Mutating a minibinder against an anti-sigma factor antagonist

A phenylalanine stands out on one helix of the target, an anti-sigma factor antagonist from Burkholderiales, offering its aromatic ring to a binder. The rest of the site is mostly helical, with a greasy stretch flanked by charged residues. Both the structures and the binding effects described here came from prediction rather than measurement.

Target sequence (possibly one domain of the protein): MNIEVFHNDNFSKVVLNGRFDFTAHRAFKQAYETALTEGSTSQVKIDMSAVDYLDSSALGMLLILRDRAKETSKSVSLINCGGSVREVLRVANFDKLFTLE

Starting minibinder, 91 residues: HLSDKELDKLLKEIVKGILPQLAAEFGDEDEKLKKKIFRAGLKQARKELAKVKDKPYAEMTQQVGAEVAKFFLQAFDAGGGINEFLDKALQ

Co-folded model of the target and the binder:
Amino acid sequence: MNIEVFHNDNFSKVVLNGRFDFTAHRAFKQAYETALTEGSTSQVKIDMSAVDYLDSSALGMLLILRDRAKETSKSVSLINCGGSVREVLRVANFDKLFTLE
Amino acid sequence: HLSDKELDKLLKEIVKGILPQLAAEFGDEDEKLKKKIFRAGLKQARKELAKVKDKPYAEMTQQVGAEVAKFFLQAFDAGGGINEFLDKALQ
């Protein structure tokens, strides 16, 4: 999986491309730590548009991100979630934990 | 409604589904460590199940799976401190 991080005046954006599974752990952690340490933004957006697979490991990583974001007073939203990715998130009640855009 | 035996089997299956991903990261052929990871993961799964046991089956399994995965990722991030992390979890 490839991950890119962008910042603007309003939010940090983490763009995921490929399979969101355990093998992504190190890259995803590095990406969200970069986003969370950006001092000029209070929002982190995880772009799921190019994610073609999501499992329990990805859900666990998102929970860690949510805990870390709370520690830094930042909000997290999951954007462009569609198809099977959105269904997995809904079944896990992640729409109650994250804003899904 | 699942029996205690059926719930125990489900929790073991959730933990076993995640554990192989961790084996290469914690100790390739270390059977003692793998058994400790399995025991700690199962204990964590039981704690999480208690919070959601009244939810629909699909929701329960996904939420317990996500929390078990979170636990294992935190253990992985403990690095050289994984045995201490697991010992604390098994208290």

At the start, the binder's first helix met target Phe22, while its third helix made most of the other contacts. Each mutant carried one swap and was compared with the working design, the best one found up to that point.

1. Q21K replaced binder Gln21, which rested against target Phe22 from the first helix. This mutant was predicted to bind more strongly than the starting design and became the working design. The lysine only grazed Phe22, but contacts shifted along the third helix. Binder Gln62 reached target Leu59, and binder Gln63 moved its hydrogen bond from the backbone of target Ala92 to that of Val91, also meeting Asn93. Binder Glu59 lost its hydrogen bond to Asn93. The gain may have come from this resettling rather than from any contact of the lysine.

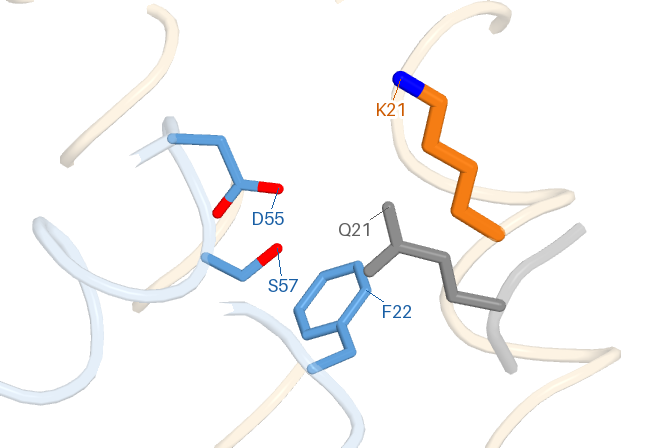
Q21K near target Phe22, Asp55 and Ser57, with the old side chain in gray, the new one in orange and target residues in blue. These views use one predicted model apiece and draw its polar contacts as dashes; the description keeps to bonds found in a majority of the models.

2. P20D changed binder Pro20, a first-helix residue with no lasting target contact. In the model, it made the binder stickier toward the target, and it was carried forward alongside Q21K. The aspartate made no lasting contact either, so the interface did not explain the gain. Proline lacks the backbone NH that helices use for hydrogen bonding, and removing it may have steadied this one.

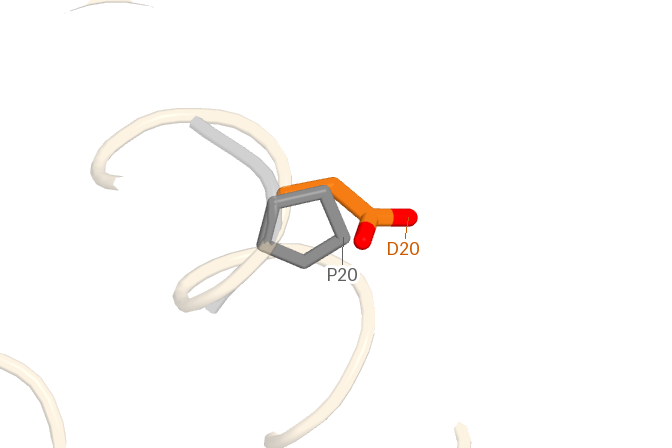
P20D, with no target residue near enough to draw.

3. F26H altered binder Phe26, which brushed target Arg26 from the first helix. The prediction was a wash, and the swap was not kept. Histidine held no steady contact, suggesting that the original touch was worth little.

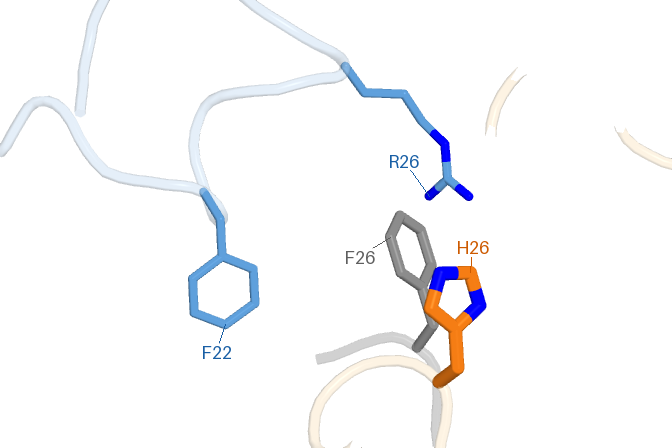
F26H beside target Phe22 and Arg26.

4. E84A trimmed binder Glu84, on the fourth helix and out of regular contact with the target. This mutant was predicted to bind about as strongly as the working design, which stayed in place. Alanine was equally uninvolved, so the charge there probably mattered little.

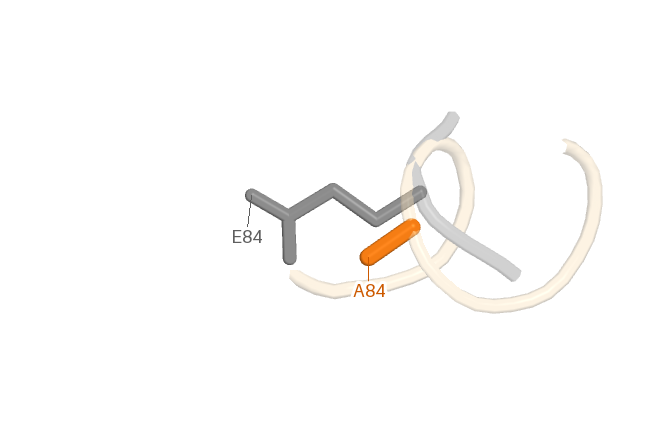
E84A, with no target residue within drawing range.

5. F26Q put a polar amide in place of binder Phe26 and its light touch on target Arg26. The modelled binder was no more or less sticky, and phenylalanine stayed. Glutamine just reached target Phe22; an aromatic ring seemed unnecessary here.

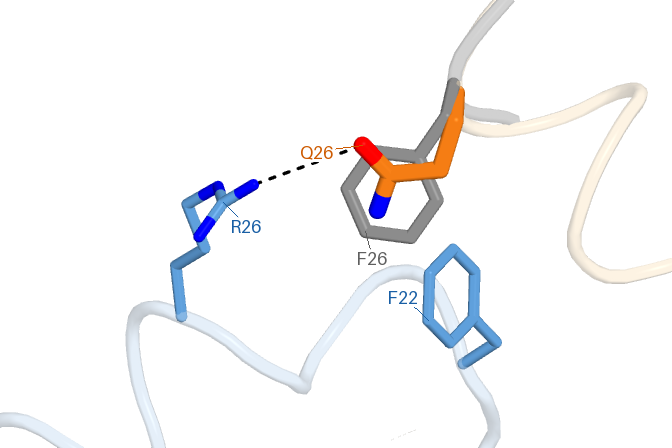
F26Q with target Phe22 and Arg26.

6. A69Q enlarged binder Ala69, which sat against target Ser56 from the third helix. It was predicted to be a large setback and was dropped. Glutamine hydrogen-bonded to Ser56 and met target Ser57, but binder Leu73 lost target Gly60, and the Gln62 and Gln63 links to target Leu59 and the Val91 backbone disappeared. Binder Lys55 also came near the like-charged target Lys96. The longer side chain probably wedged the helix out of position, costing more than its hydrogen bond earned.

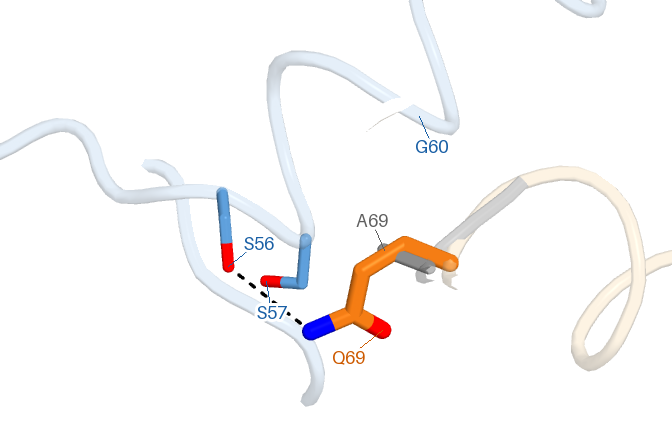
A69Q facing target Ser56, Ser57 and Gly60.

7. F26Y added a hydroxyl to binder Phe26, the ring that skimmed target Arg26. Predicted binding matched that of the working design, so the swap was set aside. Tyrosine leaned on target Phe22 and hydrogen-bonded to target His25. A bond at the rim may simply replace one with water, which would fit this position's apparent indifference.

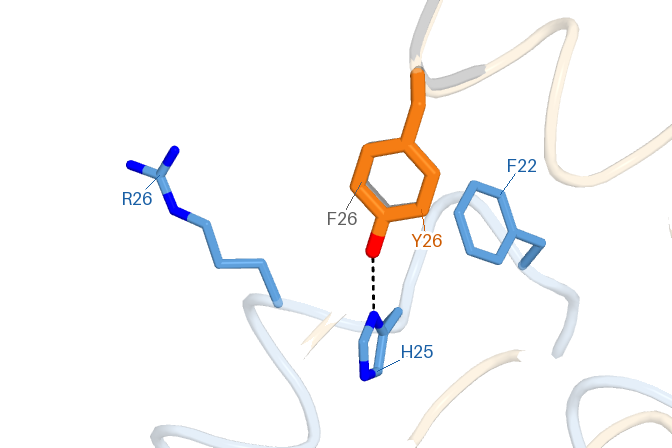
F26Y among target Phe22, His25 and Arg26.

8. A66P replaced binder Ala66, which lay against target Leu59 in the middle of the third helix. The computation made this binder far less sticky, and the swap was rejected. No reliable bound arrangement emerged, so there were no new contacts to read. Proline's ring probably fitted poorly in a close space, and may also have kinked the helix.

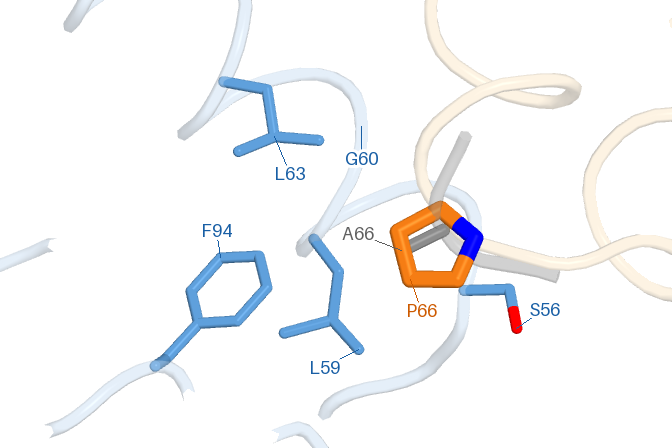
A66P opposite target Ser56, Leu59, Gly60, Leu63 and Phe94.

9. Q62L made binder Gln62 nonpolar where it touched target Leu59, Val91 and Ala92. It was computed to make little difference and was not adopted. Leucine kept Val91 and Ala92 but lost Leu59. Among other shifts, binder Glu59 regained its hydrogen bond to target Asn93, while binder Gln63 lost its bond to the Val91 backbone. These exchanges may have cancelled.

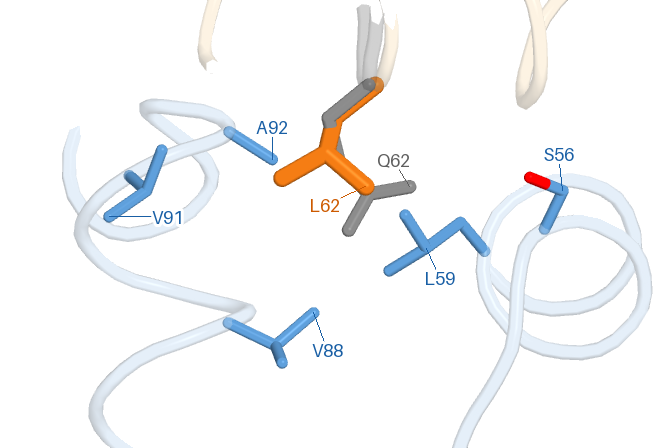
Q62L near target Ser56, Leu59, Val88, Val91 and Ala92.

10. E67F put a ring at binder Glu67, a third-helix residue in faint contact with target Leu63. This mutant was expected to bind about as well as the working design, which was retained. Phenylalanine settled against Leu63, a chemically sensible pairing, but perhaps buried too little surface to matter.

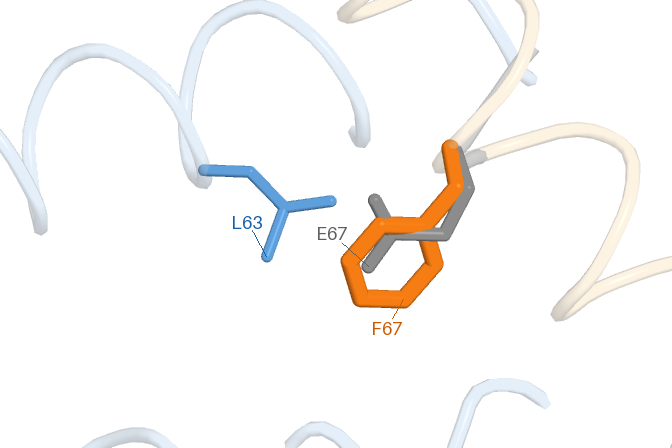
E67F next to target Leu63.

11. D77S shortened binder Asp77, which hydrogen-bonded to target His25 and formed a salt bridge with target Lys29 from the third helix. Modelled stickiness fell sharply, and aspartate was kept. Serine scarcely reached His25 and made neither interaction. A carboxylate can serve a hydrogen-bond donor and a positive charge at once, and this short, neutral side chain apparently could not substitute.

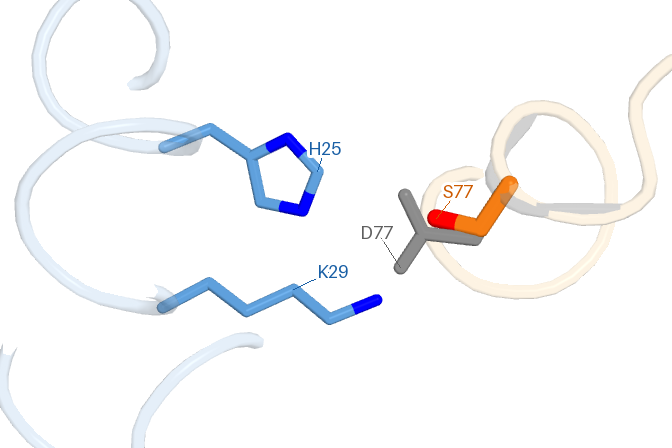
D77S with target His25 and Lys29.

12. A66V added two methyl groups to binder Ala66, the small residue against target Leu59. The prediction was a major step back, and the swap was discarded. Valine touched target Ser56, Leu59, Leu63 and Phe94, and binder Phe76 gained target His25, but binder Gln62 lost Leu59 and binder Gln63 lost target Asn93. More contacts did not mean a better fit. Like proline, valine is bulkier than alanine and less suited to a helix, and either property could explain both results.

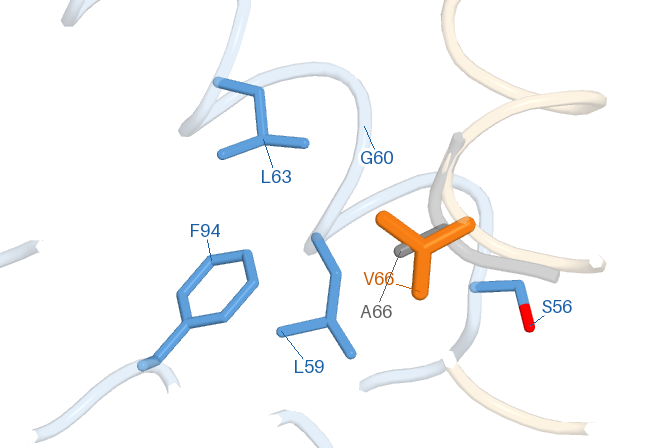
A66V opposite target Ser56, Leu59, Gly60, Leu63 and Phe94.

13. E25Q removed the charge from binder Glu25, which lay alongside target Phe22 on the first helix. Predicted binding stayed level with the working design, and glutamate remained. Glutamine preserved the contact, which apparently did not depend on charge.

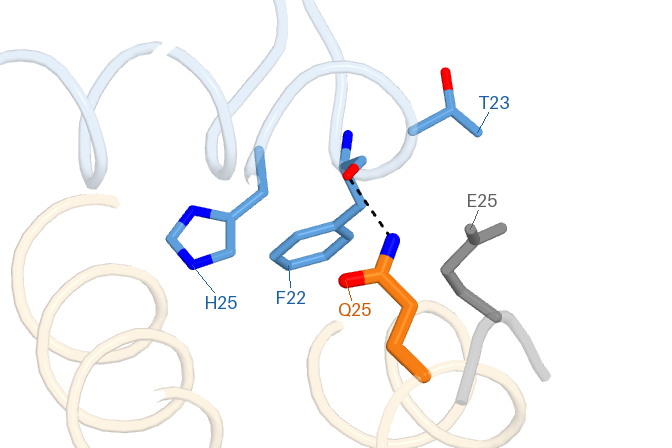
E25Q beside target Phe22, Thr23 and His25.

14. L22V shrank binder Leu22, another first-helix partner of target Phe22. In the model, stickiness hardly changed, so leucine stayed. Valine still met the ring, suggesting that a smaller nonpolar group was enough.

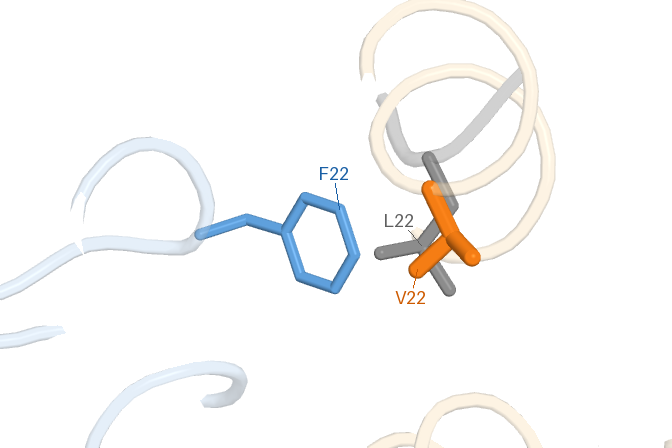
L22V against target Phe22.

15. E25S cut back binder Glu25 where it flanked target Phe22. It was predicted to be a wash and was left behind. Even serine held the contact, so neither length nor charge seemed important at this position.

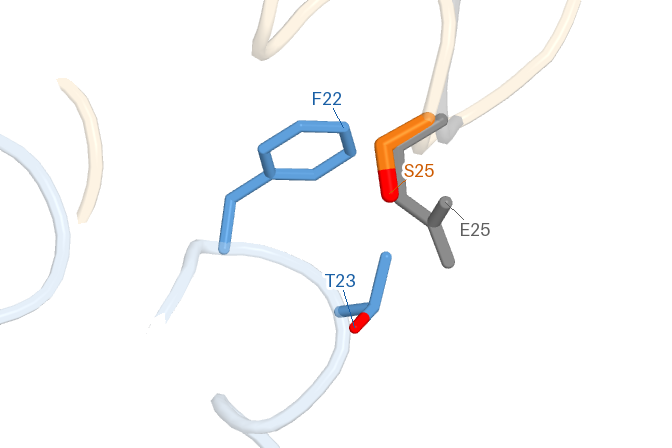
E25S near target Phe22 and Thr23.

16. K21E reversed the charge of binder Lys21, which lightly touched target Phe22. This mutant was predicted to bind about as strongly as the working design, and lysine was retained. Glutamate sat near target Asp55, like charge beside like, without an evident penalty. That argued against positive charge as the source of the earlier Q21K gain.

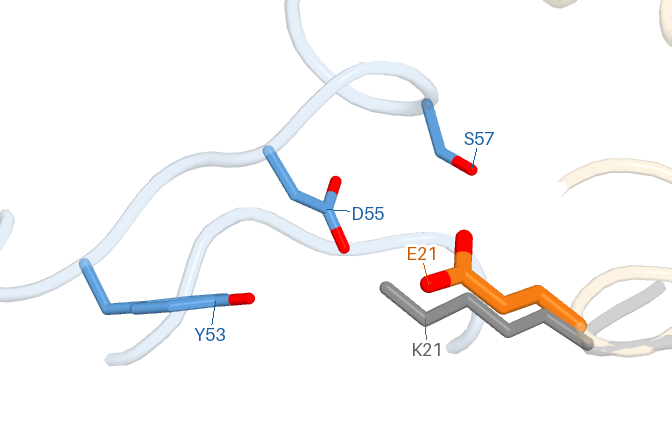
K21E near target Tyr53, Asp55 and Ser57.

17. I18L moved the branch point of binder Ile18, a first-helix residue that just reached target Ser56. Computed stickiness was essentially unchanged, and the swap was not taken up. Leucine's contact was equally slight, which may be why the shape mattered little. Binder Gln62 gained a hydrogen bond to Ser56 and binder Phe76 met target His25, with no apparent benefit.

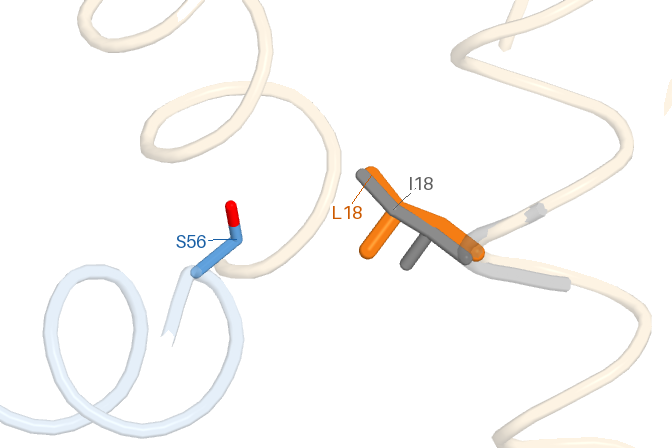
I18L beside target Ser56.

18. K70L replaced binder Lys70, whose chain crossed target Gly60, Leu63 and Ile64 and ended in a salt bridge with target Asp67. It was predicted to be a severe setback and was rejected. The model found no convincing way to seat this mutant. Lysine probably did two jobs, covering greasy surface with its carbons and pairing its charged tip, while leucine lacked both the reach and the charge.

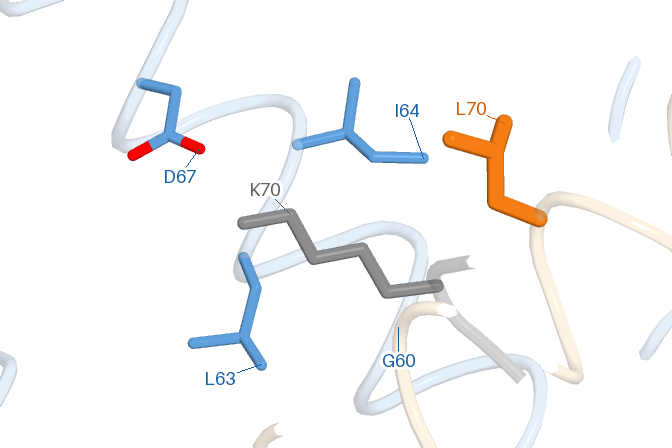
K70L facing target Gly60, Leu63, Ile64 and Asp67.

The best design overall was P20D/Q21K. It was predicted to bind more strongly than the start, with a confidently modelled interface.

Final sequence: HLSDKELDKLLKEIVKGILDKLAAEFGDEDEKLKKKIFRAGLKQARKELAKVKDKPYAEMTQQVGAEVAKFFLQAFDAGGGINEFLDKALQ

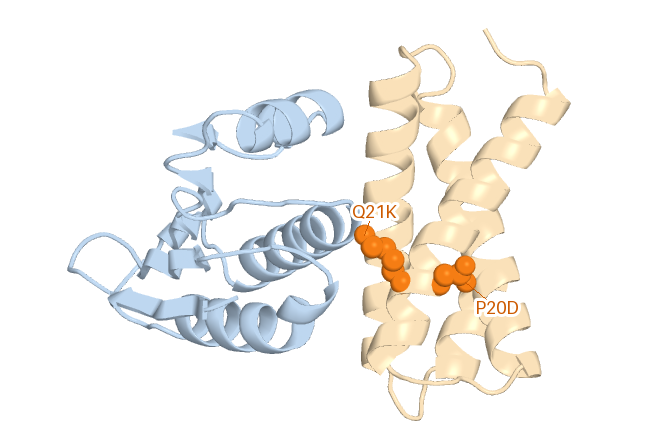
The final complex, with the target in pale blue, the binder in pale orange and the side chains that differ from the start as orange spheres.

For this target, the predictions favored a closely seated third helix with a charged anchor at two places: a long, positive side chain at binder position 70 for target Asp67, and a carboxylate at 77 for target His25 and Lys29. They favored alanine at 66 and 69, facing target Leu59 and Ser56. Binder Leu73 spanned target Phe22, His25, Gly60, Met61 and Ile64 and looked like the nonpolar center, though it was never swapped. Binder Gln62 and Gln63 covered the region around target Val91, and leucine served equally well at 62.

The first helix was more forgiving. The predictions preferred aspartate to proline at binder position 20 and lysine to glutamine at 21, where glutamate did about as well as lysine. They tolerated every swap tried at 18, 22, 25 and 26, and also at 67 and 84 on later helices. What they disfavored was added bulk at 66 or 69, proline at 66, and shorter, uncharged replacements at 70 or 77.